The target was Cse2/CasB from Nocardia, a subunit of the type I-E CRISPR Cascade complex. The binding site lay on helices and loops near its N terminus and on a second stretch further along the chain, and the binder was a 118-residue nanobody.

Target sequence: MSAQPAVGFDGFYWSDRAAWGGRRPPALVLVGLRRAAAQPPGTSPSMWPYLSTLTRNGFVGDDLHAEHIALGIFAAHQRVRRDPVHVQGREFAAVLGRVRAHDPGMTPGLDRRFAAAATSATRTELATHLHSLIARLRPLRKSGFDYDQLYQDIRDWEDQELSPQIRRRWESRYFIAERASAGHPVTAFLTSLNTQELHGEQ

Starting nanobody: QVQLVESGGGLVQPGGSLRLSCVDSRSISDFNSMNWYRQAPGKERELVAALLPNGATYYADSVKGRFTISRDNAKNTVYLQMRDLKPEDTAVYYCNLRNVRSRGPSPWGQGTQVTVSS

Computed backbone of the complex, before any changes:
């Protein structure tokens, strides 16, 4: 699993500051990327020049699907922020965990949305919940996180061997303070929350 | 070391033409897209034209119909043919390759100045 050094070599667009020509991507580019994200991967010409995984034959593999989703999330997040929102090494779930720990008013809604994302079966389902999560993060200062890592997690989300490890890492980072103090089974908590929501509809 | 060398810029009157060249010492087939950007003083760098892996081309609205991107495989050269130049086209023009899997440094050159004035 360590054969992924090339992902960040020239950088995906979210880290390609030379292409921006400034402190952040041009606003018009971000608008185009956000609109393209609502379309099937690889089908929007406005996103094509900013994709690094577009193939000559048009095949939509895991790489392209993940980049499409990550670019869309990036565009939605970056558009409202003055400073770059890609922060190498800062894990997405850890950023959510910090918000959870420091803003009790947000915790019930955040827990529900995080659970929906973490239990998504497909990349398409995950993307929907990521947009919901980013909507809660983007007004906040210091809400940036590692988009390379998010891309990799999305890419591997449907891999039978890797996905369980990714989900456990997300869970650990999101609940770090409670896990350290109590040792509670966080997975059981997320499952219980989803079950209560479903039965409540009956 | 990968080096991209832009050339062909200069001073031209409105309505004039220039052809910019971008030469890469590596095989051009190692990248996903070949791009031309421009940056005017105090402005953001903007994508002007791209030749994409599937053979399609992209042009910014401000240059569509006036600029043409093309490739000469025998010379490992990408061209930007600029026609009907306007004062708004004044900028430093850069070529760039986008490829996550490419080996070597990021391929930005020094750029070539295009100045359109009467």
């Amino acid at each position: 699993m360590s054969a992924q050094p090339a992902v960040g070599f020239d950088g995906f667009y979210w880290s390609d500051r030379a292409a921006w020509g400034g402190r952040r991507p041009p606003a018009l580019v971000l608008v185009g990327l956000r609109r393209a994200a609502a379309q099937p991967p690889g089908t929007s010409p406005s996103m094509w020049p900013y994709l690094s995984t577009l193939t000559r034959n048009g095949f939509v593999g895991d790489d392209l699907h993940a980049e499409h989703i990550a670019l869309g999330i990036f565009a939605a997040h970056q558009r409202v922020r003055r400073d770059p929102v890609h922060v190498q090494g800062r894990e997405f779930a850890a950023v959510l965990g910090r918000v959870r720990a420091h803003d009790p008013g947000m915790t019930p809604g955040l827990d529900r949305r995080f659970a929906a994302a973490a239990t998504s079966a497909t990349r398409t389902e995950l993307a929907t919940h990521l947009h919901s999560l980013i909507a809660r993060l983007r007004p906040l200062r210091k809400s940036g996180f590692d988009y390379d890592q998010l891309y990799q997690d999305i890419r591997d989300w449907e891999d039978q061997e890797l996905s369980p490890q990714i989900r456990r890492r997300w869970e650990s980072r999101y609940f770090i303070a409670e896990r350290a103090s109590a040792g509670h089974p966080v997975t059981a908590f997320l499952t219980s929350l989803n079950t209560q929501e479903l039965h409540g509809e009956q | 070391q990968v080096q991209l060398v832009e050339s062909g810029g200069g001073l031209v009157q409105p309505g004039g033409s220039l052809r910019l060249s971008c030469v890469d010492s590596r095989s051009i087939s190692d990248f996903n897209s070949m791009n031309w950007y421009r940056q005017a003083p105090g402005k953001e760098r903007e994508l002007v034209a791209a030749l994409l892996p599937n053979g399609a081309t992209y042009y910014a609205d401000s240059v569509k119909g006036r600029f043409t991107i093309s490739r000469d495989n025998a010379k490992n050269t990408v061209y930007l043919q600029m026609r009907d130049l306007k004062p708004e086209d004044t900028a430093v023009y850069y070529c760039n390759l986008r490829n996550v899997r490419s080996r070597g440094p990021s391929p930005w050159g020094q750029g070539t100045q295009v100045t359109v004035s009467s």

Every structure and effect described here was computed by a prediction model, not measured. Residues are numbered sequentially along each chain, without an antibody numbering scheme. All substitutions were in the nanobody, and each variant was compared with the parent sequence, meaning the best design up to that point.

## Variant 1: L52F, Y58N, G104T

Together, L52F, Y58N and G104T were predicted to impair binding severely. In the parent sequence, CDR2 residues L52 and Y58 rested against target W48 and P49 respectively, while G104 in CDR3 grazed target F9 and D10. The variant could not be placed reliably on the target. Aromatic rings stack well on proline, so losing Y58 may have hurt, but the three effects could not be separated.

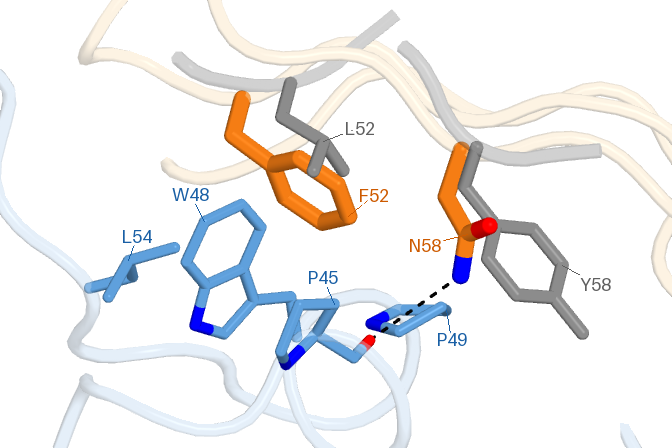
L52F and Y58N near target W48, P49 and L54, with old side chains in gray, new ones in orange and target residues in blue. Only one of the repeated predictions is pictured each time, with dashes for its possible hydrogen bonds; a bond that most other predictions lack is treated as absent in the text.

## Variant 2: G104I, S106N

G104I with S106N gave a poorer predicted binder. Both original CDR3 residues had lightly brushed target D10, and the new contacts were too uncertain to read. Isoleucine restricts a backbone much more than glycine does, so a change in loop shape was one possible cause.

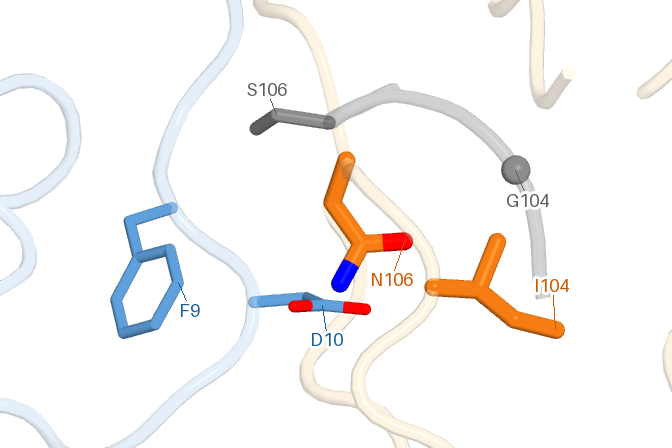
G104I and S106N beside target F9 and D10.

## Variant 3: S29Y, R98S, S106P

The combination of S29Y, R98S and S106P was predicted to be very damaging. The backbone of S29 in CDR1 had hydrogen-bonded to target R56, while R98 in CDR3 had formed a salt bridge with target D16 and leaned on target Y50 and S52. No dependable complex emerged. Serine lacks arginine's reach and charge, which made R98S a plausible suspect.

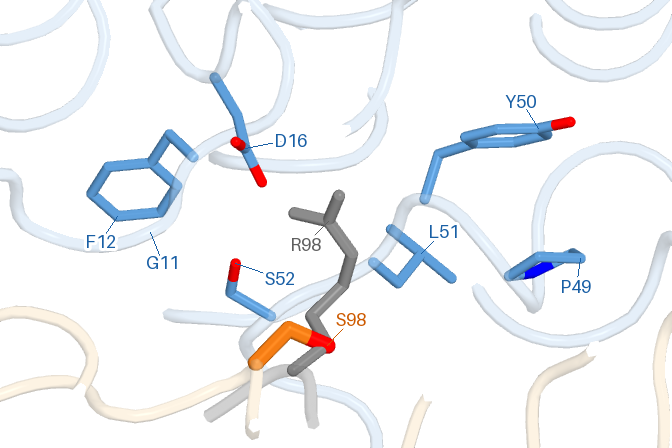
R98S among target D16, Y50 and S52.

## Variant 4: L52R, N54Q, R101K

L52R, N54Q and R101K were predicted to impair binding. Of the original residues, L52 had the firmest contact, against target W48; N54 only skimmed target W48 and R56, and R101 had no consistent partner. The variant's position was uncertain, although placing a charge at a hydrophobic contact seemed the harshest of the changes.

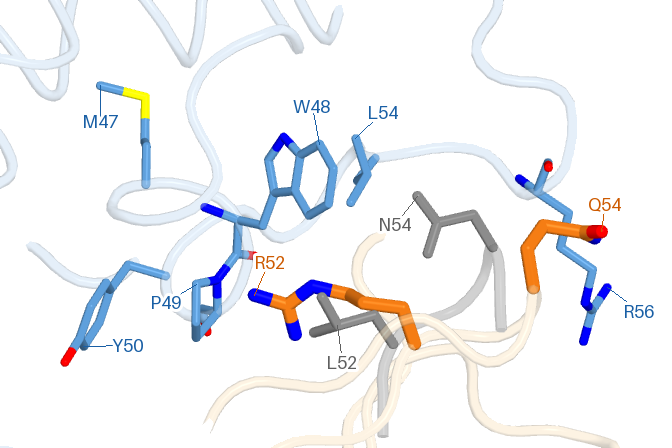
L52R and N54Q overlaid on the parent pose, near target W48 and R56.

## Variant 5: V100I, G104L, P105Y

The CDR3 substitutions V100I, G104L and P105Y produced a poorer predicted binder. V100 had sat against target F12 and S52, with G104 and P105 at the edge of target F9 and D10. All three replacements added bulk and might have crowded the loop, but there was no trustworthy complex in which to check.

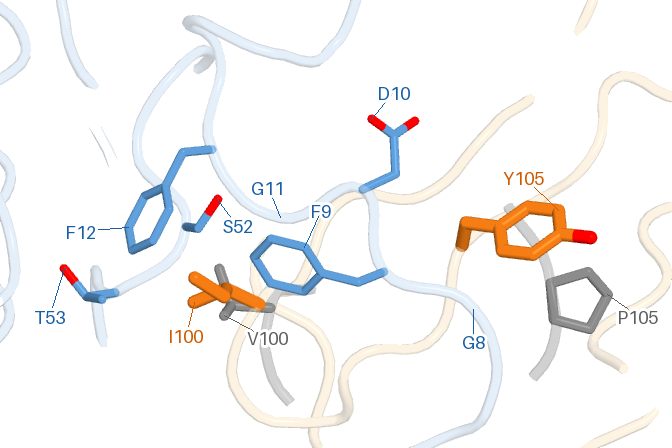
V100I and P105Y with target F9, D10, F12 and S52.

## Variant 6: L97I, S102Y

L97I with S102Y was predicted to improve binding. Position 97 in CDR3 had no stable target contact before or after, and Y102 did not keep the faint contact between S102 and target F9. Direct contacts therefore did not explain the gain. Both substitutions were carried forward into the new parent sequence.

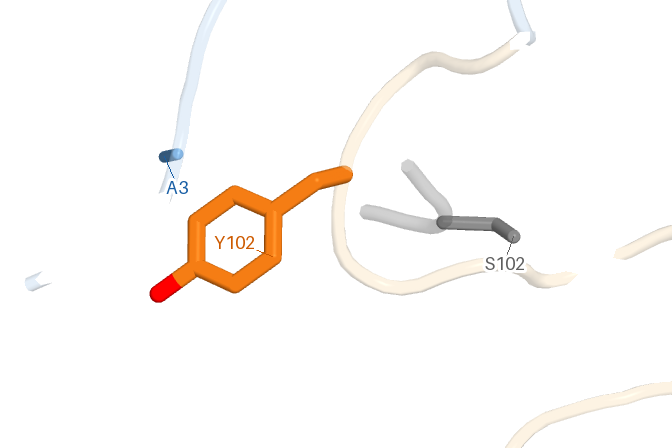
S102Y near target A3, with the previous binder overlaid on the new pose.

## Variant 7: L52S, P105M

Pairing L52S with P105M gave a much poorer predicted binder. L52 had still been lying against target W48, whereas P105 had no regular contact. No convincing arrangement was found for the variant. Serine may have been too small and polar to cover the tryptophan, and removing proline may also have loosened CDR3.

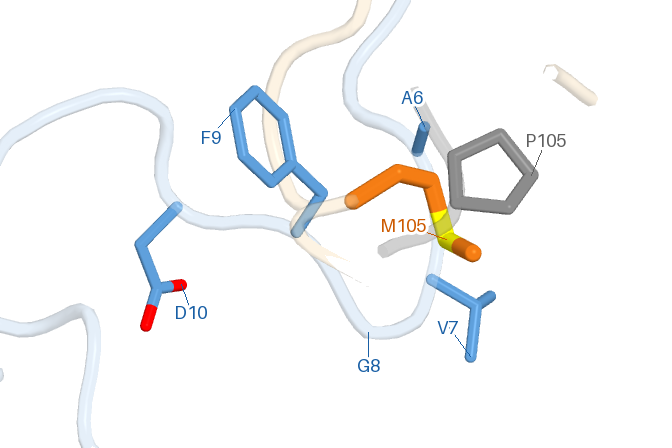
P105M overlaid on the parent pose, alongside target A6 through D10.

## Variant 8: D30S, N99R

D30S and N99R together were predicted to be damaging. In CDR1, D30 had formed a salt bridge with target R56, which S30 gave up. In CDR3, R99 gained a salt bridge to target D10 and S106 gained a backbone hydrogen bond with target G8, but R98 lost its packing against target Y50. The new contacts apparently did not make up for those lost.

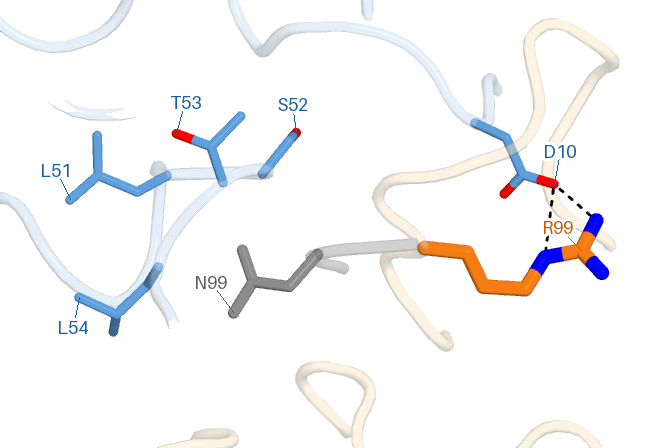
N99R with target D10 and L51 through L54.

## Variant 9: N54D

N54D alone was predicted to impair binding greatly. N54 in CDR2 had rested against target R56, so an aspartate might have been expected to form a salt bridge. Instead, the variant had no well-defined binding mode. The contacts did not explain this, and a nearby opposite charge proved a poor guide.

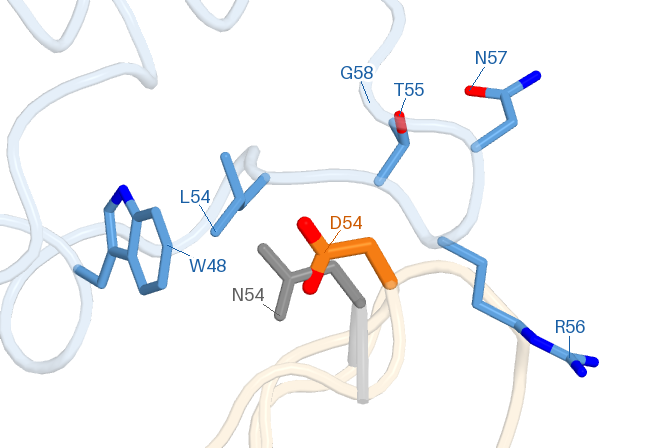
N54D near target W48 and R56.

## Variant 10: R98L

R98L made a far poorer predicted binder. In this parent sequence, R98 paired with target D16, hydrogen-bonded to the backbone of target P49 and lay along target Y50, L51 and S52. The leucine variant could not be positioned with confidence. Leucine offers nonpolar bulk but no charge or side-chain hydrogen bonds, so this isolated change suggested that arginine's polar tip mattered.

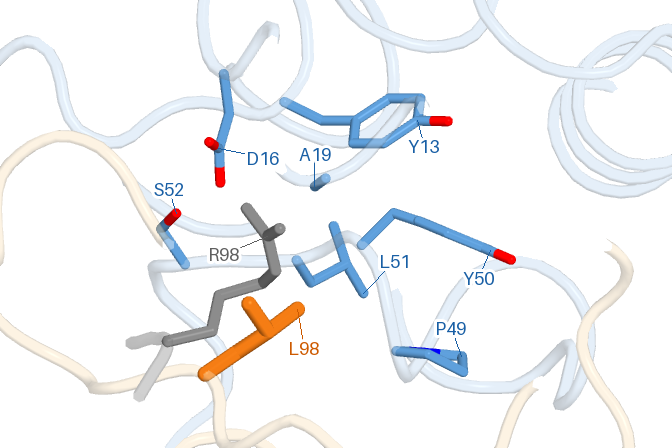
R98L among target D16, P49, Y50 and S52.

## Variant 11: D30Y, R98E

D30Y plus R98E was predicted to be highly damaging. The pair removed the side chains that had formed salt bridges with target R56 and D16, and the resulting complex was unreliable. In the old arrangement, glutamate would also have faced the like charge of target D16.

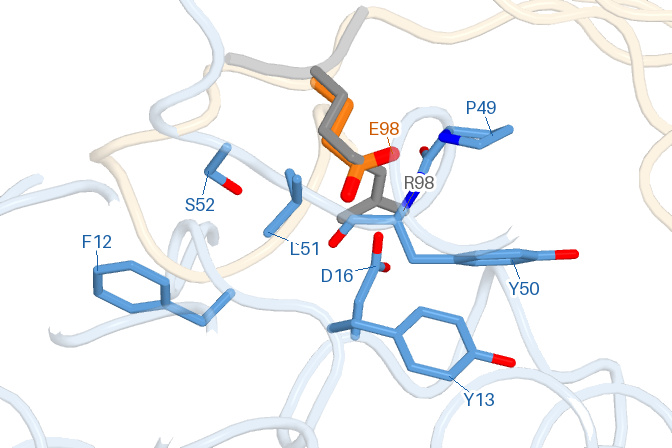
R98E overlaid on the parent pose, near target D16 and Y50.

## Variant 12: A50W

A50W was predicted to weaken binding sharply. A50 in CDR2 had no persistent target contact, and the variant settled into no clear pose. Tryptophan may have crowded the nanobody residues that covered target W48 and P49, since a position without contacts does not necessarily have room to spare.

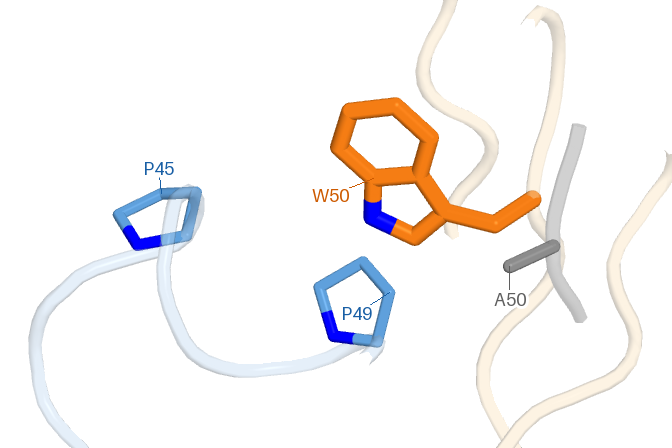
A50W beside target P45 and P49.

## Variant 13: N99K, S106L

With N99K and S106L, the nanobody was a poorer predicted binder. Position 99 exchanged a glancing contact with target S52 for one with target D10, and position 106 remained unengaged. R98 again lost its packing against target Y50. Both variants with a positive residue at 99 thus fell behind, although each carried a second substitution.

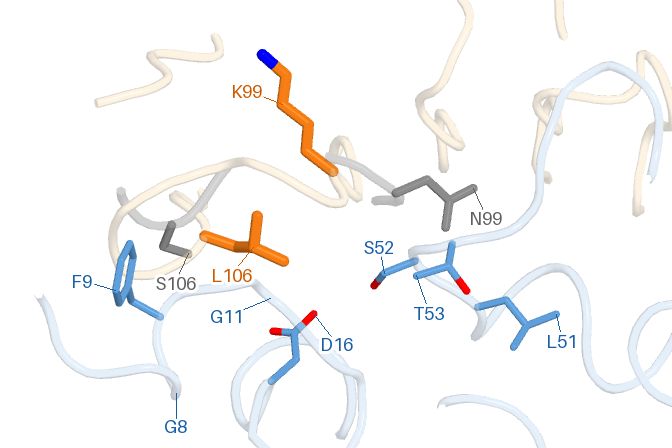
N99K and S106L with target G11, D16 and S52.

## Variant 14: D30R, R98V, G104M

D30R, R98V and G104M were predicted to impair binding heavily. D30R reversed the charge facing target R56, R98V removed the partner of target D16, and G104M added bulk beside target V7 and F9. Any of these could have contributed, and the model gave no credible view of the new contacts.

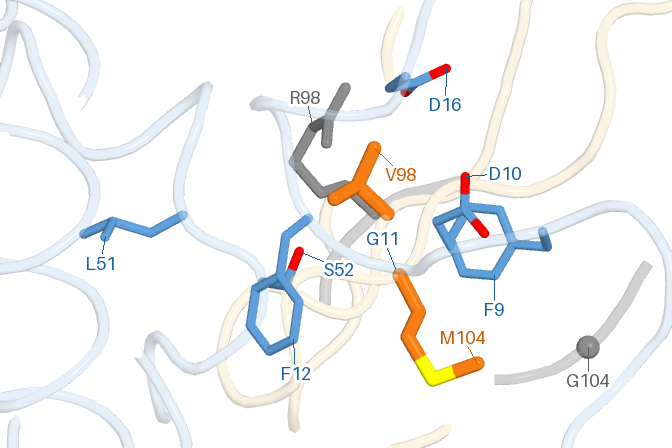
R98V and G104M overlaid on the parent pose, near target F9, D16 and S52.

## Variant 15: P53F

P53F was predicted to be strongly damaging. P53 in CDR2 had nestled against target L54, while the variant's placement was uncertain. Phenylalanine is also nonpolar, so the loss more likely reflected its size or the removal of proline's restraint on the loop.

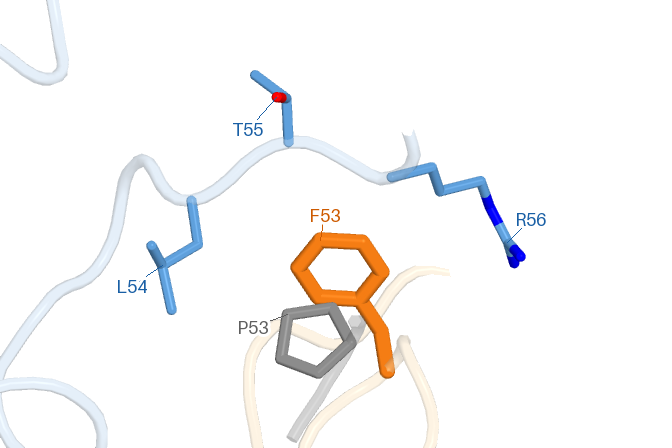
P53F next to target L54, T55 and R56.

## Variant 16: L52R

L52R on its own gave a much poorer predicted binder. It replaced the leucine that had covered target W48, and no reliable complex remained. Arginine can stack on tryptophan, but this result, in line with variants 4 and 7, suggested that the patch preferred a nonpolar partner.

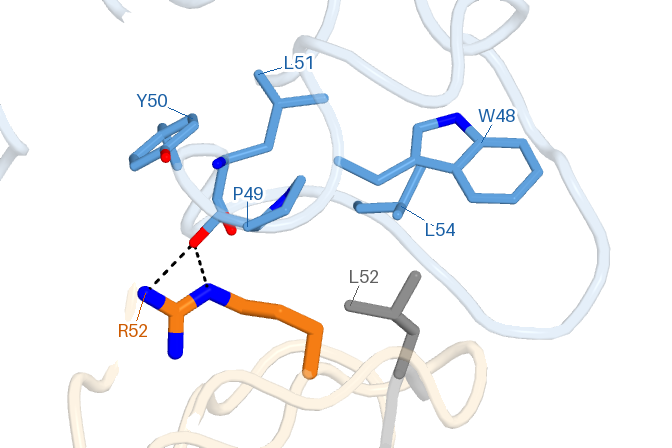
L52R near target W48, P49 and L54.

## Variant 17: R103S

R103S was predicted to improve binding greatly. R103 in CDR3 had lacked a stable partner, whereas S103 hydrogen-bonded to the backbone of target V7. Nearby, V100 gained packing against target A3 and a backbone hydrogen bond with target A6, and R101 bonded to the backbone of target S2.

The smaller side chain probably let the target's N-terminal segment lie along CDR3. R98 lost its packing on target Y50 here too, so that loss alone was unlikely to explain variants 8 and 13. R103S joined the parent sequence.

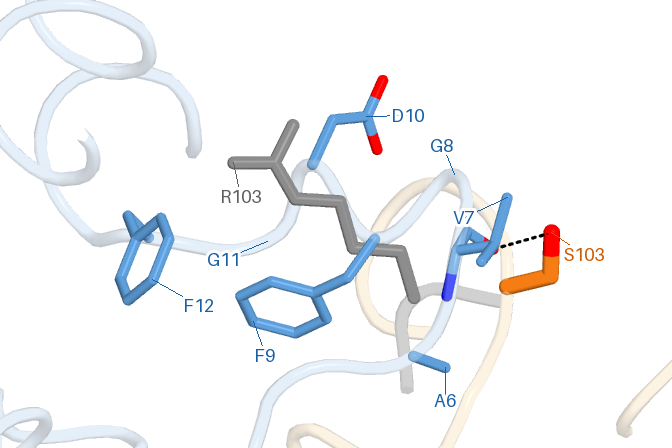
R103S alongside target A6 through F12.

## Variant 18: L52F, R101S, S106N

L52F, R101S and S106N together were predicted to be advantageous, and all were kept. F52 retained the contact with target W48 and extended to target P49 and L54, as suited a broader hydrophobic side chain. Where S106 had only brushed the target, N106 hydrogen-bonded to target D16 and the backbone of target G11. S101 gave up the bond to target S2 and just grazed target A6.

Elsewhere, N32 gained hydrogen bonds to the backbone of target S52 and L54, while L47, P53 and N54 lost packing against target Y50, L54 and R56 respectively. No single substitution could take the credit. L52F and S106N had appeared in variants 1 and 2, so those losses may have come from the accompanying changes or the different parent sequence.

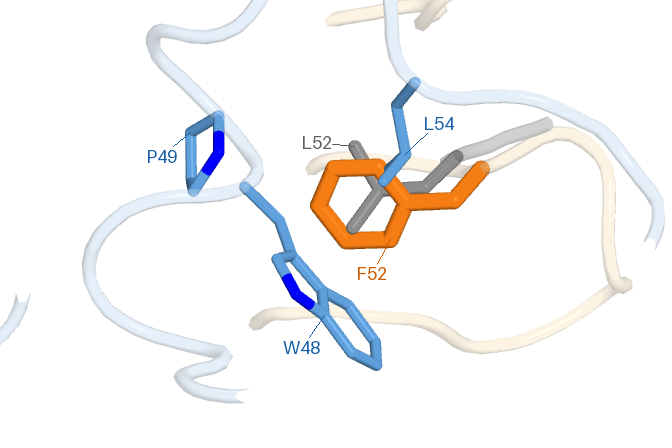
L52F with target W48, P49 and L54.

## The resulting design

Variant 18 was the best design overall and a far better predicted binder than the starting nanobody. It carried L52F, L97I, R101S, S102Y, R103S and S106N.

Final nanobody: QVQLVESGGGLVQPGGSLRLSCVDSRSISDFNSMNWYRQAPGKERELVAALFPNGATYYADSVKGRFTISRDNAKNTVYLQMRDLKPEDTAVYYCNIRNVSYSGPNPWGQGTQVTVSS

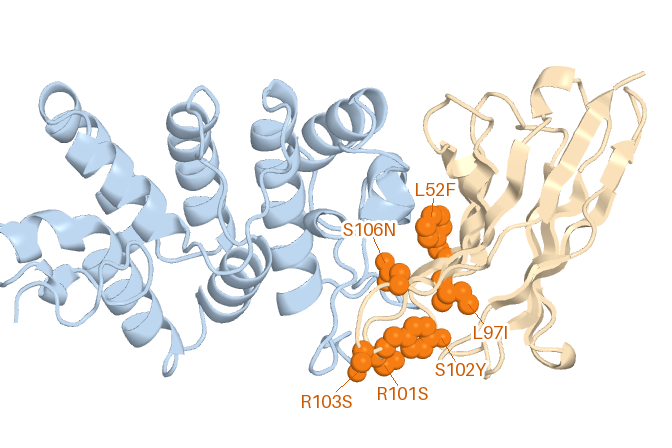
The final complex, with the target in pale blue, the binder in pale orange and side chains changed from the start as orange spheres.

The predictions favored a CDR3 that combined a charged anchor with a close fit to the target's N-terminal backbone. The anchor was R98, paired with target D16, and every variant that replaced it fared much worse. The fit came from compact, hydrophobic V100, small, polar S103, the backbone of G104 and the amide of N106. Among these, only serine at 103 was shown to be a gain on its own.

In CDR2, they favored hydrophobic cover for target W48, P49 and L54, supplied by F52 with Y58 alongside, together with alanine at 50, proline at 53 and asparagine over aspartate at 54. N32 in CDR1 and framework residues such as Y37, R45 and W108, which met target A18 and A19, also formed part of the modelled interface but were never varied.

The predictions argued most directly against leucine at 98, arginine at 52 or 103, large aromatics at 50 or 53, and aspartate at 54. Replacing D30 or G104, or adding a positive charge at 99, also consistently accompanied poorer predicted binding, although those changes were only tried in combination.